# Side-chain replacements in a minibinder for Cytophagales shikimate kinase

The target was shikimate kinase from Cytophagales.

Target sequence: MKNIILVGMMSSGKTTLGKKLARALNYQFVDLDKLIEKDQGMEISSIFAQRGEAYFREVESRILKETASQKGIVLASGGGTPCFFDNMEVIKAMGISIFLDVPAGDLARRIENHGKDDRPILSGTTSLVDTLQARITDRLPYYTQADFTLKGEIDVSHLLEVLTPLL

Starting binder: QEEFKRLLDKLERSYKELEELKKENPDMTLQSFIDFLEVLDNLEEELEELFEEMSEELKDRFYRIMRKFFDLFDEFVKREQQ

Folding the sequences together gives this model.
């Protein structure tokens, strides 16, 4: 029973797809951030804020490596997880890795359309989209090492057809 | 509805921590801010999974919290472009 590991930028849908895949495969869904919280006895944002990024990244790498011995899991990694230490090598070794190459959702537009505040979330041009795009470019050398890349809308049934022979 | 409220409470606490971190570290970079946001990614996704079934009051609260994050993000982006 090979593991499945999801990587990708924030808002790419790793948790949502991960839970669907785990259910369909009768695998355990594992959220790396929740494992880190359990290990540290603190909320993940508090670890980052109070102990610093370097400490967080060391804990993240250790917990990832401890998780790598499991079988039959779908793991949702953090957006930055593949980019530090030898984590992407660990991810590739622990199972089938999948990069979710999905653009940031329309959350900013939804918030503007829903809110009573007429101030736009993004002042000026498309600075948020441009900034996220620049960050994905810096991370692509890590994400593209995944066994598979999914673009656009995710068809879980088709994905299962591709994955099942490999498991 | 209680799970969604709990997740919203967690998200709002995270915003307050980020706001305090920014105050304590005036030289905080856009990259550090993005790195902080990334640790919240799975939380945001869990909220989205439950979102459509929530009351309009809870949906409104979600959008108000997310707007605060986006406003702060825009502040970092503008600062870095100067």
């Amino acid at each position: 029973m090979k593991n499945i590991i999801l990587v990708g930028m924030m808002s790419s849908g790793k948790t949502t797809l991960g839970k669907k895949l785990a259910r369909a495969l009768n695998y355990q869904f594992v959220d790396l951030d929740k494992l880190i919280e359990k290990d540290q006895g603190m909320e993940i944002s508090s670890i980052f804020a109070q102990r610093g990024e370097a400490y967080f990244r060391e804990v993240e790498s250790r917990i990832l490596k401890e998780t790598a011995s499991q079988k039959g899991i779908v793991l949702a990694s953090g957006g930055g997880t593949p980019c530090f230490f030898d984590n992407m090598e660990v991810i590739k070794a622990m199972g089938i890795s999948i990069f979710l190459d999905v653009p940031a959702g329309d959350l900013a537009r939804r918030i503007e359309n829903h809110g009573k505040d007429d101030r736009p979330i993004l002042s000026g041009t498309t600075s948020l989209v441009d900034t996220l795009q620049a960050r994905i470019t810096d991370r692509l050398p890590y994400y593209t090492q995944a066994d598979f890349t999914l673009k656009g809308e995710i068809d879980v049934s088709h994905l299962l057809e591709v994955l099942t022979p490999l498991l | 509805q209680e799970e969604f409220k709990r997740l919203l409470d967690k998200l709002e606490r995270s915003y307050k921590e980020l706001e305090e971190l920014k105050k304590e570290n005036p030289d905080m970079t856009l990259q550090s801010f993005i790195d902080f946001l990334e640790v919240l990614d799975n939380l945001e996704e869990e909220l989205e999974e439950l979102f459509e079934e929530m009351s309009e009051e809870l949906k409104d609260r979600f959008y108000r919290i997310m707007r605060k994050f986006f406003d702060l993000f825009d502040e970092f982006v503008k600062r870095e472009q100067q």

All structures here were modeled rather than measured, so every effect on binding is a prediction.

## I34M

I34M was predicted to strengthen binding and became the working design. In the binder's second helix, Ile34 had rested against the target's Arg135. Methionine kept that contact and also reached the target's Thr131, although binder Leu37 lost touch with target Met10. The longer, more flexible side chain probably covered this helical surface better.

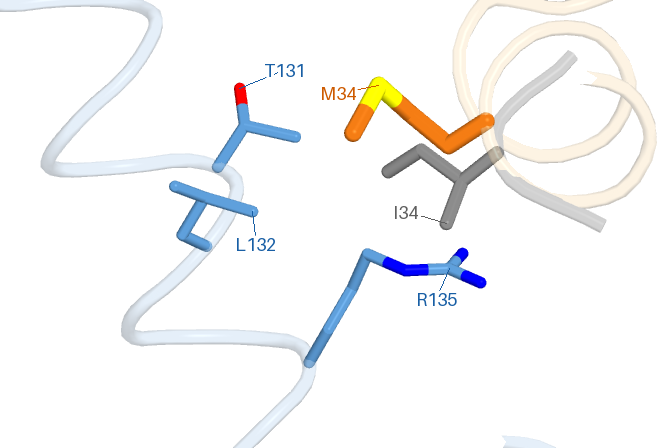
I34M beside target Thr131, Leu132 and Arg135, with the old side chain in gray, the new one in orange and target residues in blue. Only one of the repeated predictions is pictured each time, with dashes for its possible hydrogen bonds; the text follows the consensus of the predictions, so the two can differ.

## K10N

K10N was predicted to bind far more weakly and was dropped. Lys10, in the binder's first helix, had formed a salt bridge with target Glu37 and lain against target Glu43. The variant could not be placed reliably on the target. Asparagine is short and neutral, so it plausibly lacked the reach and charge to suit this acidic patch.

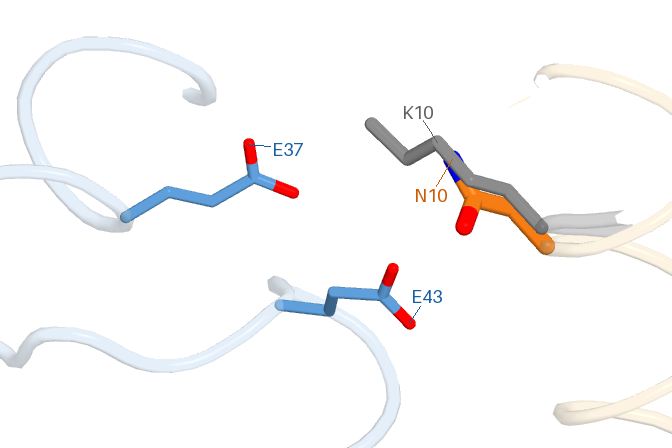
K10N laid onto the earlier design's pose, near target Glu37 and Glu43.

## E38R

E38R came out far behind in the prediction and was discarded. Glu38, in the binder's second helix, had made salt bridges with the target's Arg57, Arg135 and Arg139. It also touched target Met10 and Gly79 and hydrogen-bonded to the Gly80 backbone. No dependable complex emerged with arginine, most likely because a positive charge now faced a cluster of positive charges.

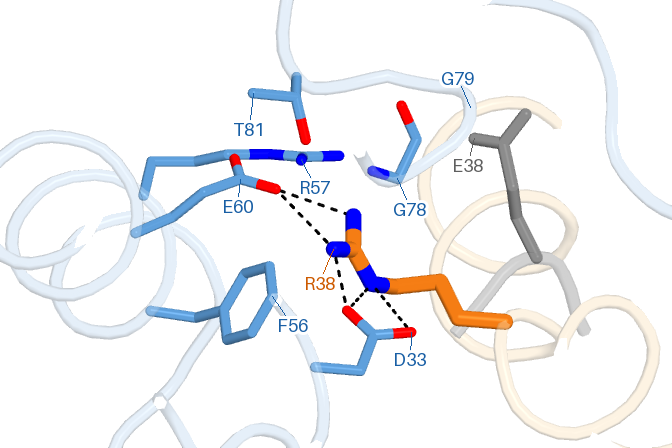
E38R with nearby target residues, including Asp33, Arg57, Glu60 and Gly79.

## K10V/S14V/E45R

K10V/S14V/E45R was predicted to be very harmful and was not kept. The replacements removed binder Lys10's salt bridge, binder Ser14's hydroxyl, which had bonded to target Ser45, and binder Glu45's carboxylate, which had accepted hydrogen bonds from the backbone of target Lys14, Thr15 and Thr16. The variant's placement was uncertain, and the loss could not be assigned to any single change.

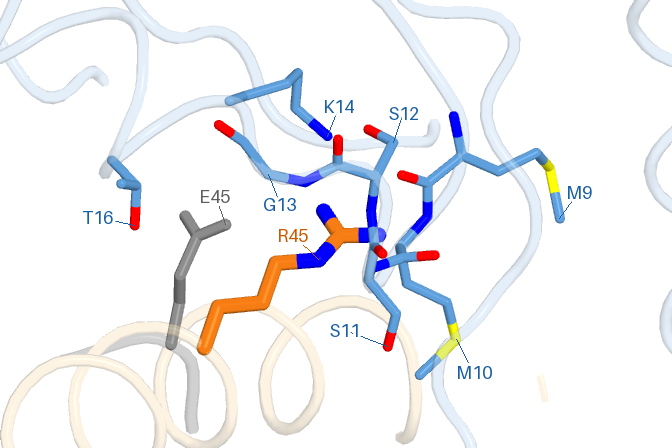
E45R in the variant laid onto the earlier design's pose, near target Gly13, Lys14 and Thr16.

## E45K

On its own, E45K scored far below the working design in the prediction and was rejected. Glu45, in the binder's second helix, had sat against target Gly13 and Thr15, at the start of a target helix. Exposed backbone NH groups at such a helix end welcome a negative charge. Lysine cannot accept their hydrogen bonds, which may be why modeling found no convincing arrangement.

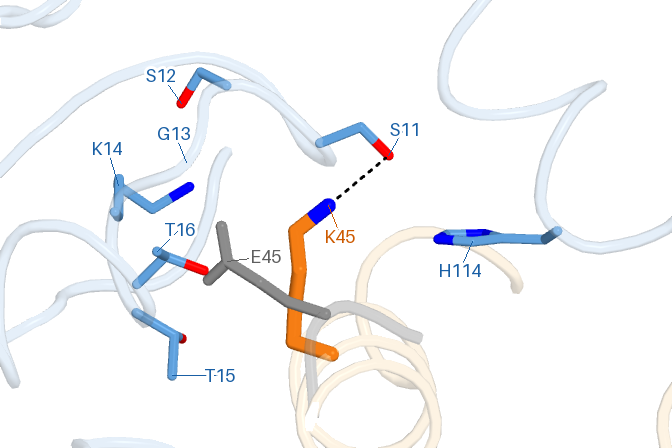
E45K beside the target stretch from Ser11 to Thr16, with His114 also drawn.

## L21E/E45V

L21E/E45V was predicted to weaken binding severely, so the working design stood. Binder Leu21 had only grazed target Ala49, while binder Glu45 had been closely engaged with the target backbone. The model again gave no trustworthy placement. Valine can neither reach nor hydrogen-bond as glutamate does, making position 45 the likelier cause, though L21E was never tried alone.

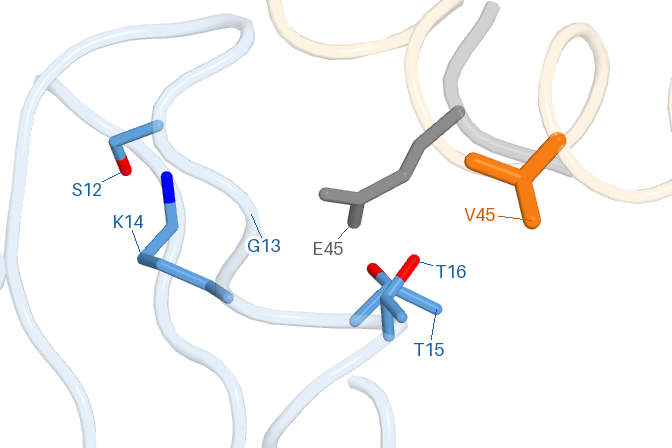
E45V beside target Ser12, Gly13, Lys14, Thr15 and Thr16.

## E49K

E49K was predicted to be roughly harmless, but offered no gain and was not adopted. Binder Glu49 had hydrogen-bonded to target Thr16 and paired with target Lys19; lysine gave up both and put like charges close together. Elsewhere, binder Lys10, Glu38 and Asp41 lost salt bridges, while binder Glu56 gained one with target Arg119. These contacts did not readily explain the unchanged result.

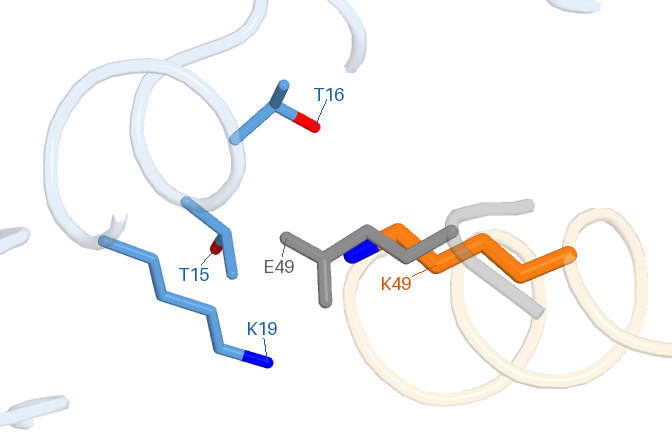
E49K near target Thr15, Thr16 and Lys19.

## V39A/L40Y/F73L

V39A/L40Y/F73L fell far behind in the prediction and was set aside. Binder Val39 had nestled against the target's Ile44, Phe48 and Phe56, whereas alanine reached only Ile44. Binder Tyr40 gained contact with target Ile44 and hydrogen bonds to target Ser45, but binder Ser14 and Glu17 lost their bonds to that serine. At binder position 73, leucine traded phenylalanine's contacts with target Ser127 and Leu128 for Leu122.

Poorer hydrophobic packing and crowding around the target serine were both plausible causes, and this variant could not separate them.

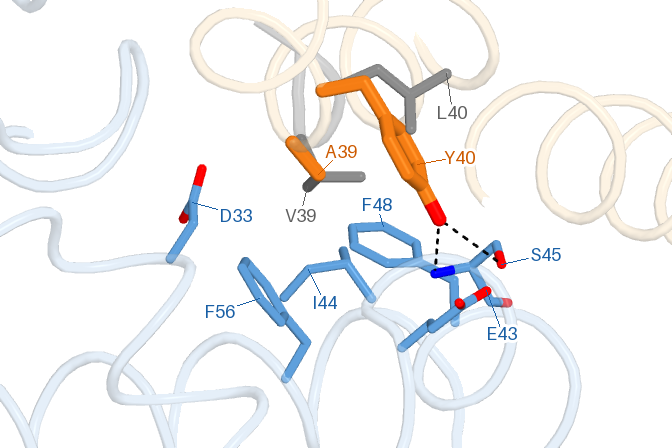
V39A and L40Y with target residues including Ile44, Ser45, Phe48 and Phe56.

## E38A/D41S/E49N

The prediction put E38A/D41S/E49N far below the working design, and it went no further. It stripped the charge from binder Glu38, which faced the target arginines, from Glu49, and from Asp41, which had paired with target Lys14 and bonded to the backbone of target Ser11. No reliable binding mode remained. Since position 49 had tolerated even charge reversal, positions 38 and 41 were the stronger suspects.

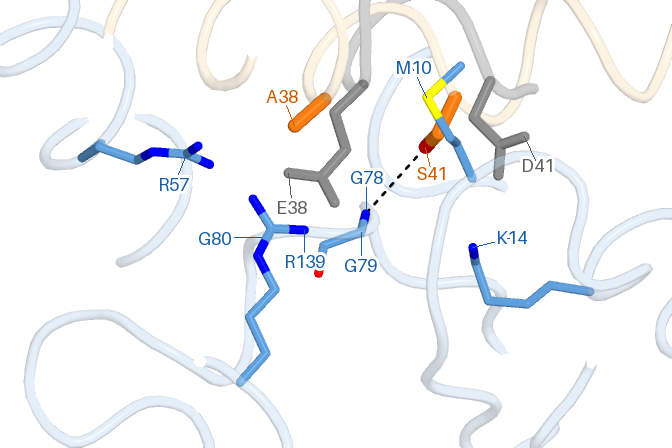
E38A and D41S with target residues including Met10, Lys14, Arg57 and Arg139.

## E38K

E38K was predicted to bind much more weakly and was also dropped. As with arginine, the binder could not be positioned with any certainty. Lysine is slimmer but still positive, so the shared result suggested that the target's Arg57, Arg135 and Arg139 favored an acidic partner at this binder position.

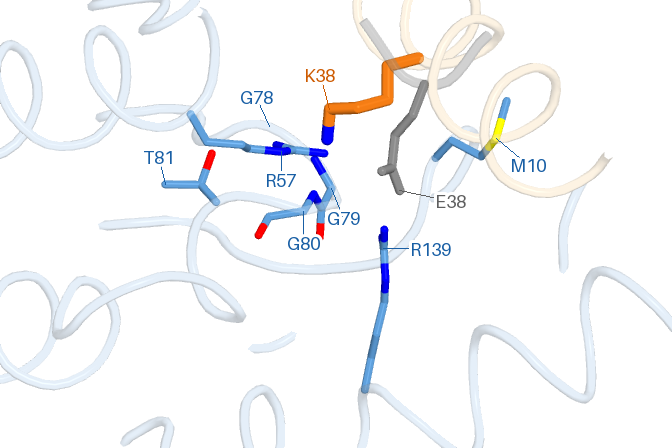
E38K laid onto the earlier design's pose, near target Met10, Arg57, Gly79 and Arg139.

## Y63H

Y63H came out ahead in the prediction and joined I34M in the working design. In the binder's third helix, Tyr63 had hydrogen-bonded to target Arg110 and leaned on Arg110, Ile111 and His114. Histidine retained only the His114 contact, but binder Glu48 and Phe62 now met that target residue too. Binder Glu48 lost its salt bridge to target Arg110, and binder Glu38 lost its links to target Arg57 and Gly80.

The smaller ring may have let the binder settle around the target's His114, although the mixed contact changes left that explanation tentative.

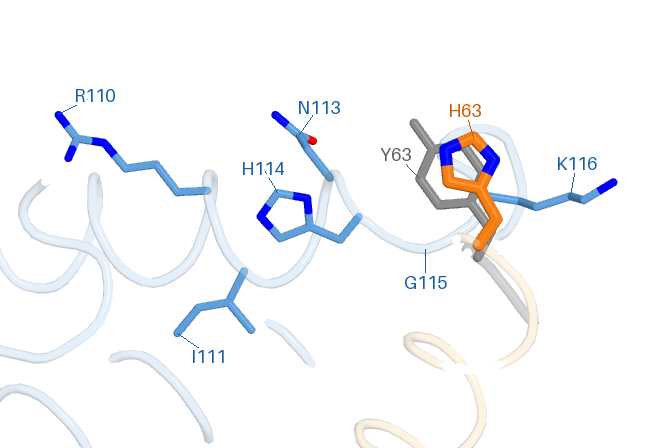
Y63H with target residues including Arg110, Ile111, His114 and Lys116.

## Q31T

Q31T left predicted binding essentially unchanged and was not carried forward. Gln31, in the binder's second helix, had hydrogen-bonded to target Arg135, which the shorter threonine only brushed. That bond apparently contributed little, perhaps because other binder residues already engaged the same arginine.

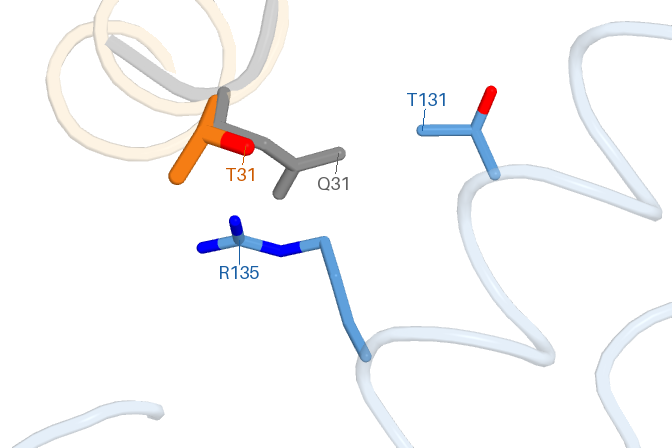
Q31T near target Thr131 and Arg135.

## S14A/F70L

S14A/F70L was predicted to bind more tightly, and both replacements entered the working design. Alanine gave up binder Ser14's hydrogen bond to target Ser45. In the third helix, binder Phe70 had by this stage touched only target Gly124, whereas leucine lay against target Glu112 and Arg119. Binder His63 also gained a bond to the target's His114 backbone and contact with Lys116. A closer fit of the third helix could explain the gain, but neither replacement was tested alone.

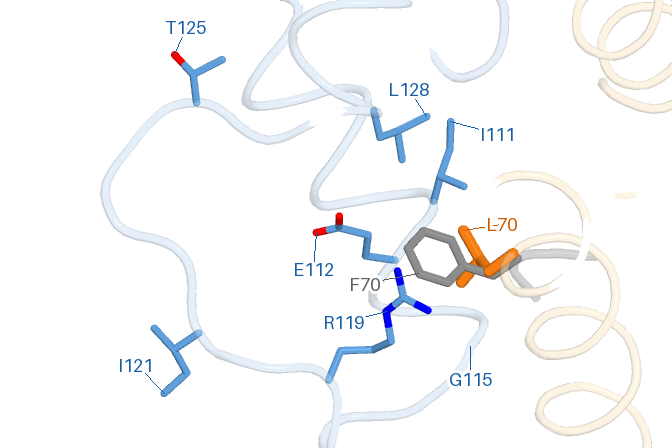
F70L with target residues including Ile111, Glu112, Arg119 and Leu128.

## N42S/E44I/F73Y

N42S/E44I/F73Y was predicted to be helpful and became the new working design. At binder position 42, serine kept asparagine's hydrogen bond to target Asp31 but lost the one to Thr15. Binder Ile44 largely gave up the contact Glu44 had made with target His114. Binder Tyr73 preserved phenylalanine's packing against target Ser127, Leu128 and Thr131 and added hydrogen bonds to them through its hydroxyl. Those bonds were the most visible addition, though the improvement belonged to the combination.

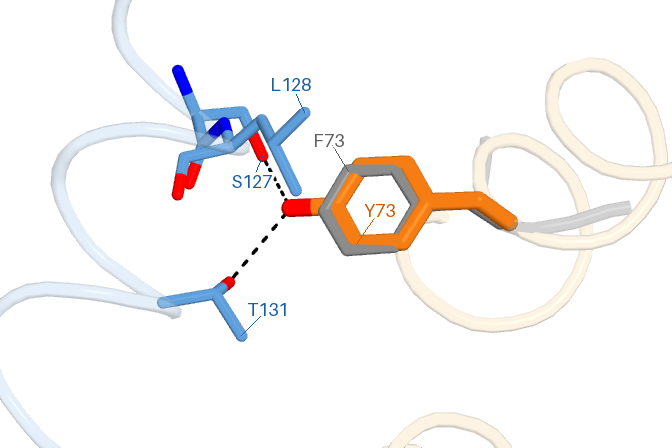
F73Y beside target Ser127, Leu128 and Thr131.

## A14K/L30V/F62L

A14K/L30V/F62L was predicted to weaken binding sharply and was discarded. Binder Lys14 gained a salt bridge to target Glu43 and a hydrogen bond to target Ser45, where alanine had made little contact. However, binder Lys10 lost its pairing with target Glu37, and binder Glu17 lost contacts with target Ser46. Binder position 30 stayed marginal, while Leu62 scarcely reached the target His114 that Phe62 had covered.

The new lysine may have disturbed its neighbors, or the lost aromatic contact may have mattered. Either way, extra polar contacts did not ensure a better prediction.

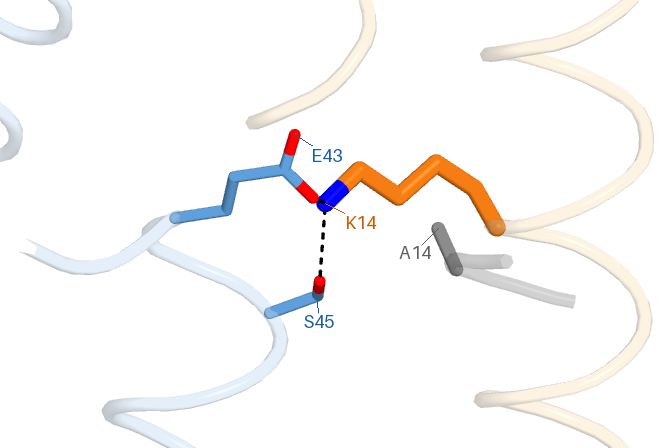
A14K beside target Glu43 and Ser45.

## Y73H

Y73H scored about level with the working design in the prediction, so tyrosine stayed. Binder His73 still lay against target Ser127, Leu128 and Thr131 and hydrogen-bonded to Thr131, but lost tyrosine's bonds to the other residues. Binder Leu30 regained contact with target Thr131. Having a ring on this surface seemed to matter more than the full set of hydrogen bonds.

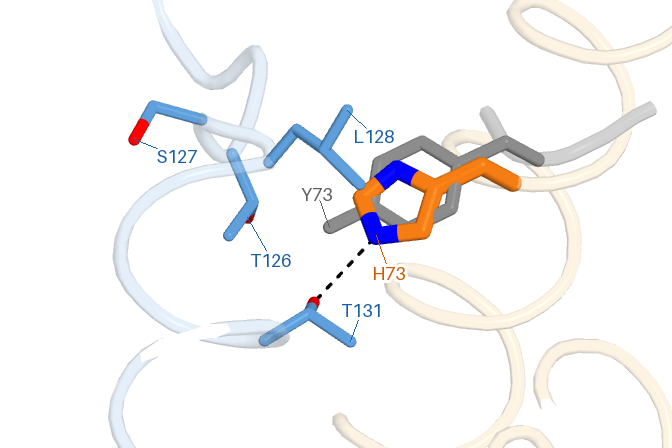
Y73H near target Thr126, Ser127, Leu128 and Thr131.

## K10R/Y73F

K10R/Y73F made no appreciable difference to predicted binding and was not kept. Binder Arg10 maintained the salt bridge with target Glu37 and added one with Glu43, consistent with a preference for a long, positive side chain. Binder Phe73 kept tyrosine's packing without its hydrogen bonds. Opposing effects could have canceled, but together with Y73H this cast doubt on the hydroxyl as the source of the earlier gain.

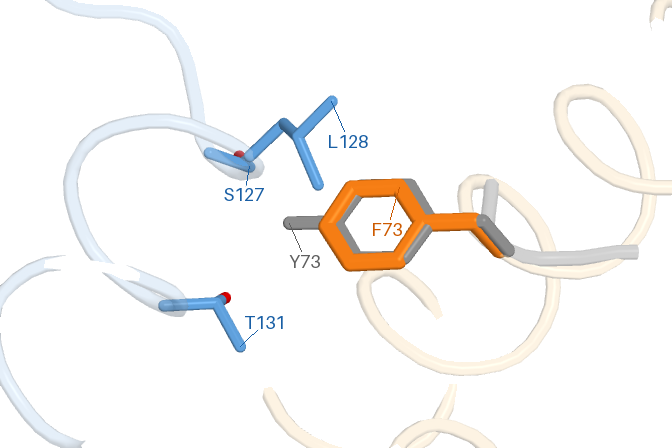
Y73F beside target Ser127, Leu128 and Thr131.

## Q31D

Q31D was predicted to be neutral, leaving glutamine in place. Aspartate turned binder position 31's hydrogen bond with target Arg135 into a salt bridge, while binder Asp35 came into contact with the like-charged target Glu53. With glutamine, threonine and aspartate all faring similarly, this position appeared permissive.

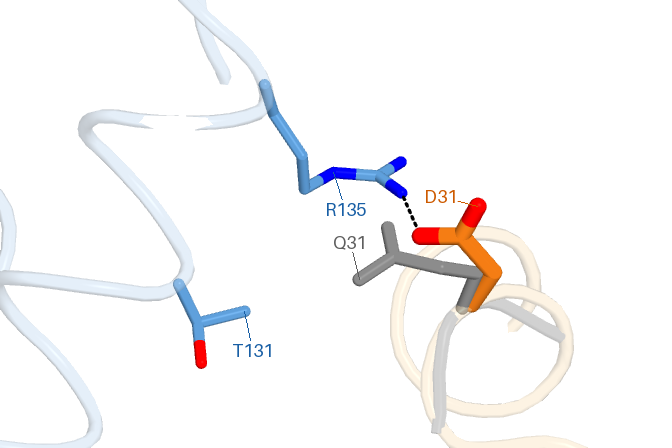
Q31D near target Thr131 and Arg135.

## The final design and what the target favored

The best design carried S14A/I34M/N42S/E44I/Y63H/F70L/F73Y. It had a confidently modeled interface and was predicted to bind far more tightly than the starting binder.

Final sequence: QEEFKRLLDKLERAYKELEELKKENPDMTLQSFMDFLEVLDSLIEELEELFEEMSEELKDRFHRIMRKFLDLYDEFVKREQQ

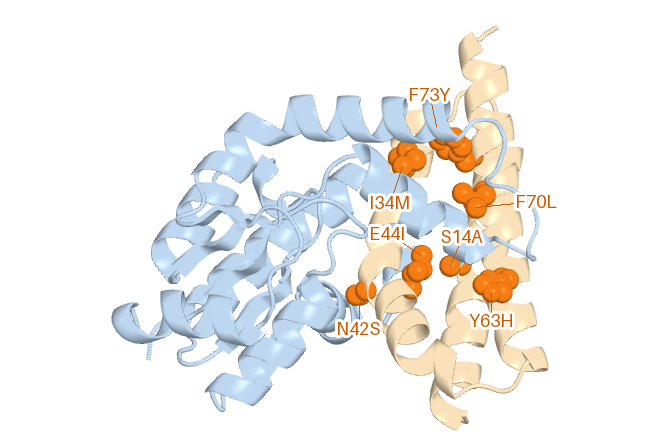
The final complex, with the target in pale blue, the binder in pale orange and side chains that differ from the start as orange spheres.

Above all, the predictions favored acidic side chains at binder positions 38 and 45: Glu38 facing the target's Arg135 and Arg139, and Glu45 at the target helix end around Thr15 and Thr16. Binder position 10 favored a long, positive side chain toward target Glu37 and Glu43. Binder Asp41, paired with target Lys14, and Val39, against target Ile44, Phe48 and Phe56, also looked worth keeping, though both were changed only in combinations.

Around that core, the predictions preferred methionine to isoleucine at binder position 34 and histidine to tyrosine at 63, beside target His114. An aromatic ring suited binder position 73, with little evident need for a hydroxyl. Binder Ala14, Ser42, Ile44 and Leu70 were supported only within the groups that introduced them, while positions 31 and 49 tolerated the single replacements tried.

The changes to avoid, according to the predictions, were a positive charge at binder position 38 or 45 and a short, neutral side chain at 10. Variants that neutralized the central acids, or put bulk near target Ser45 while trimming hydrophobic side chains, also fared poorly.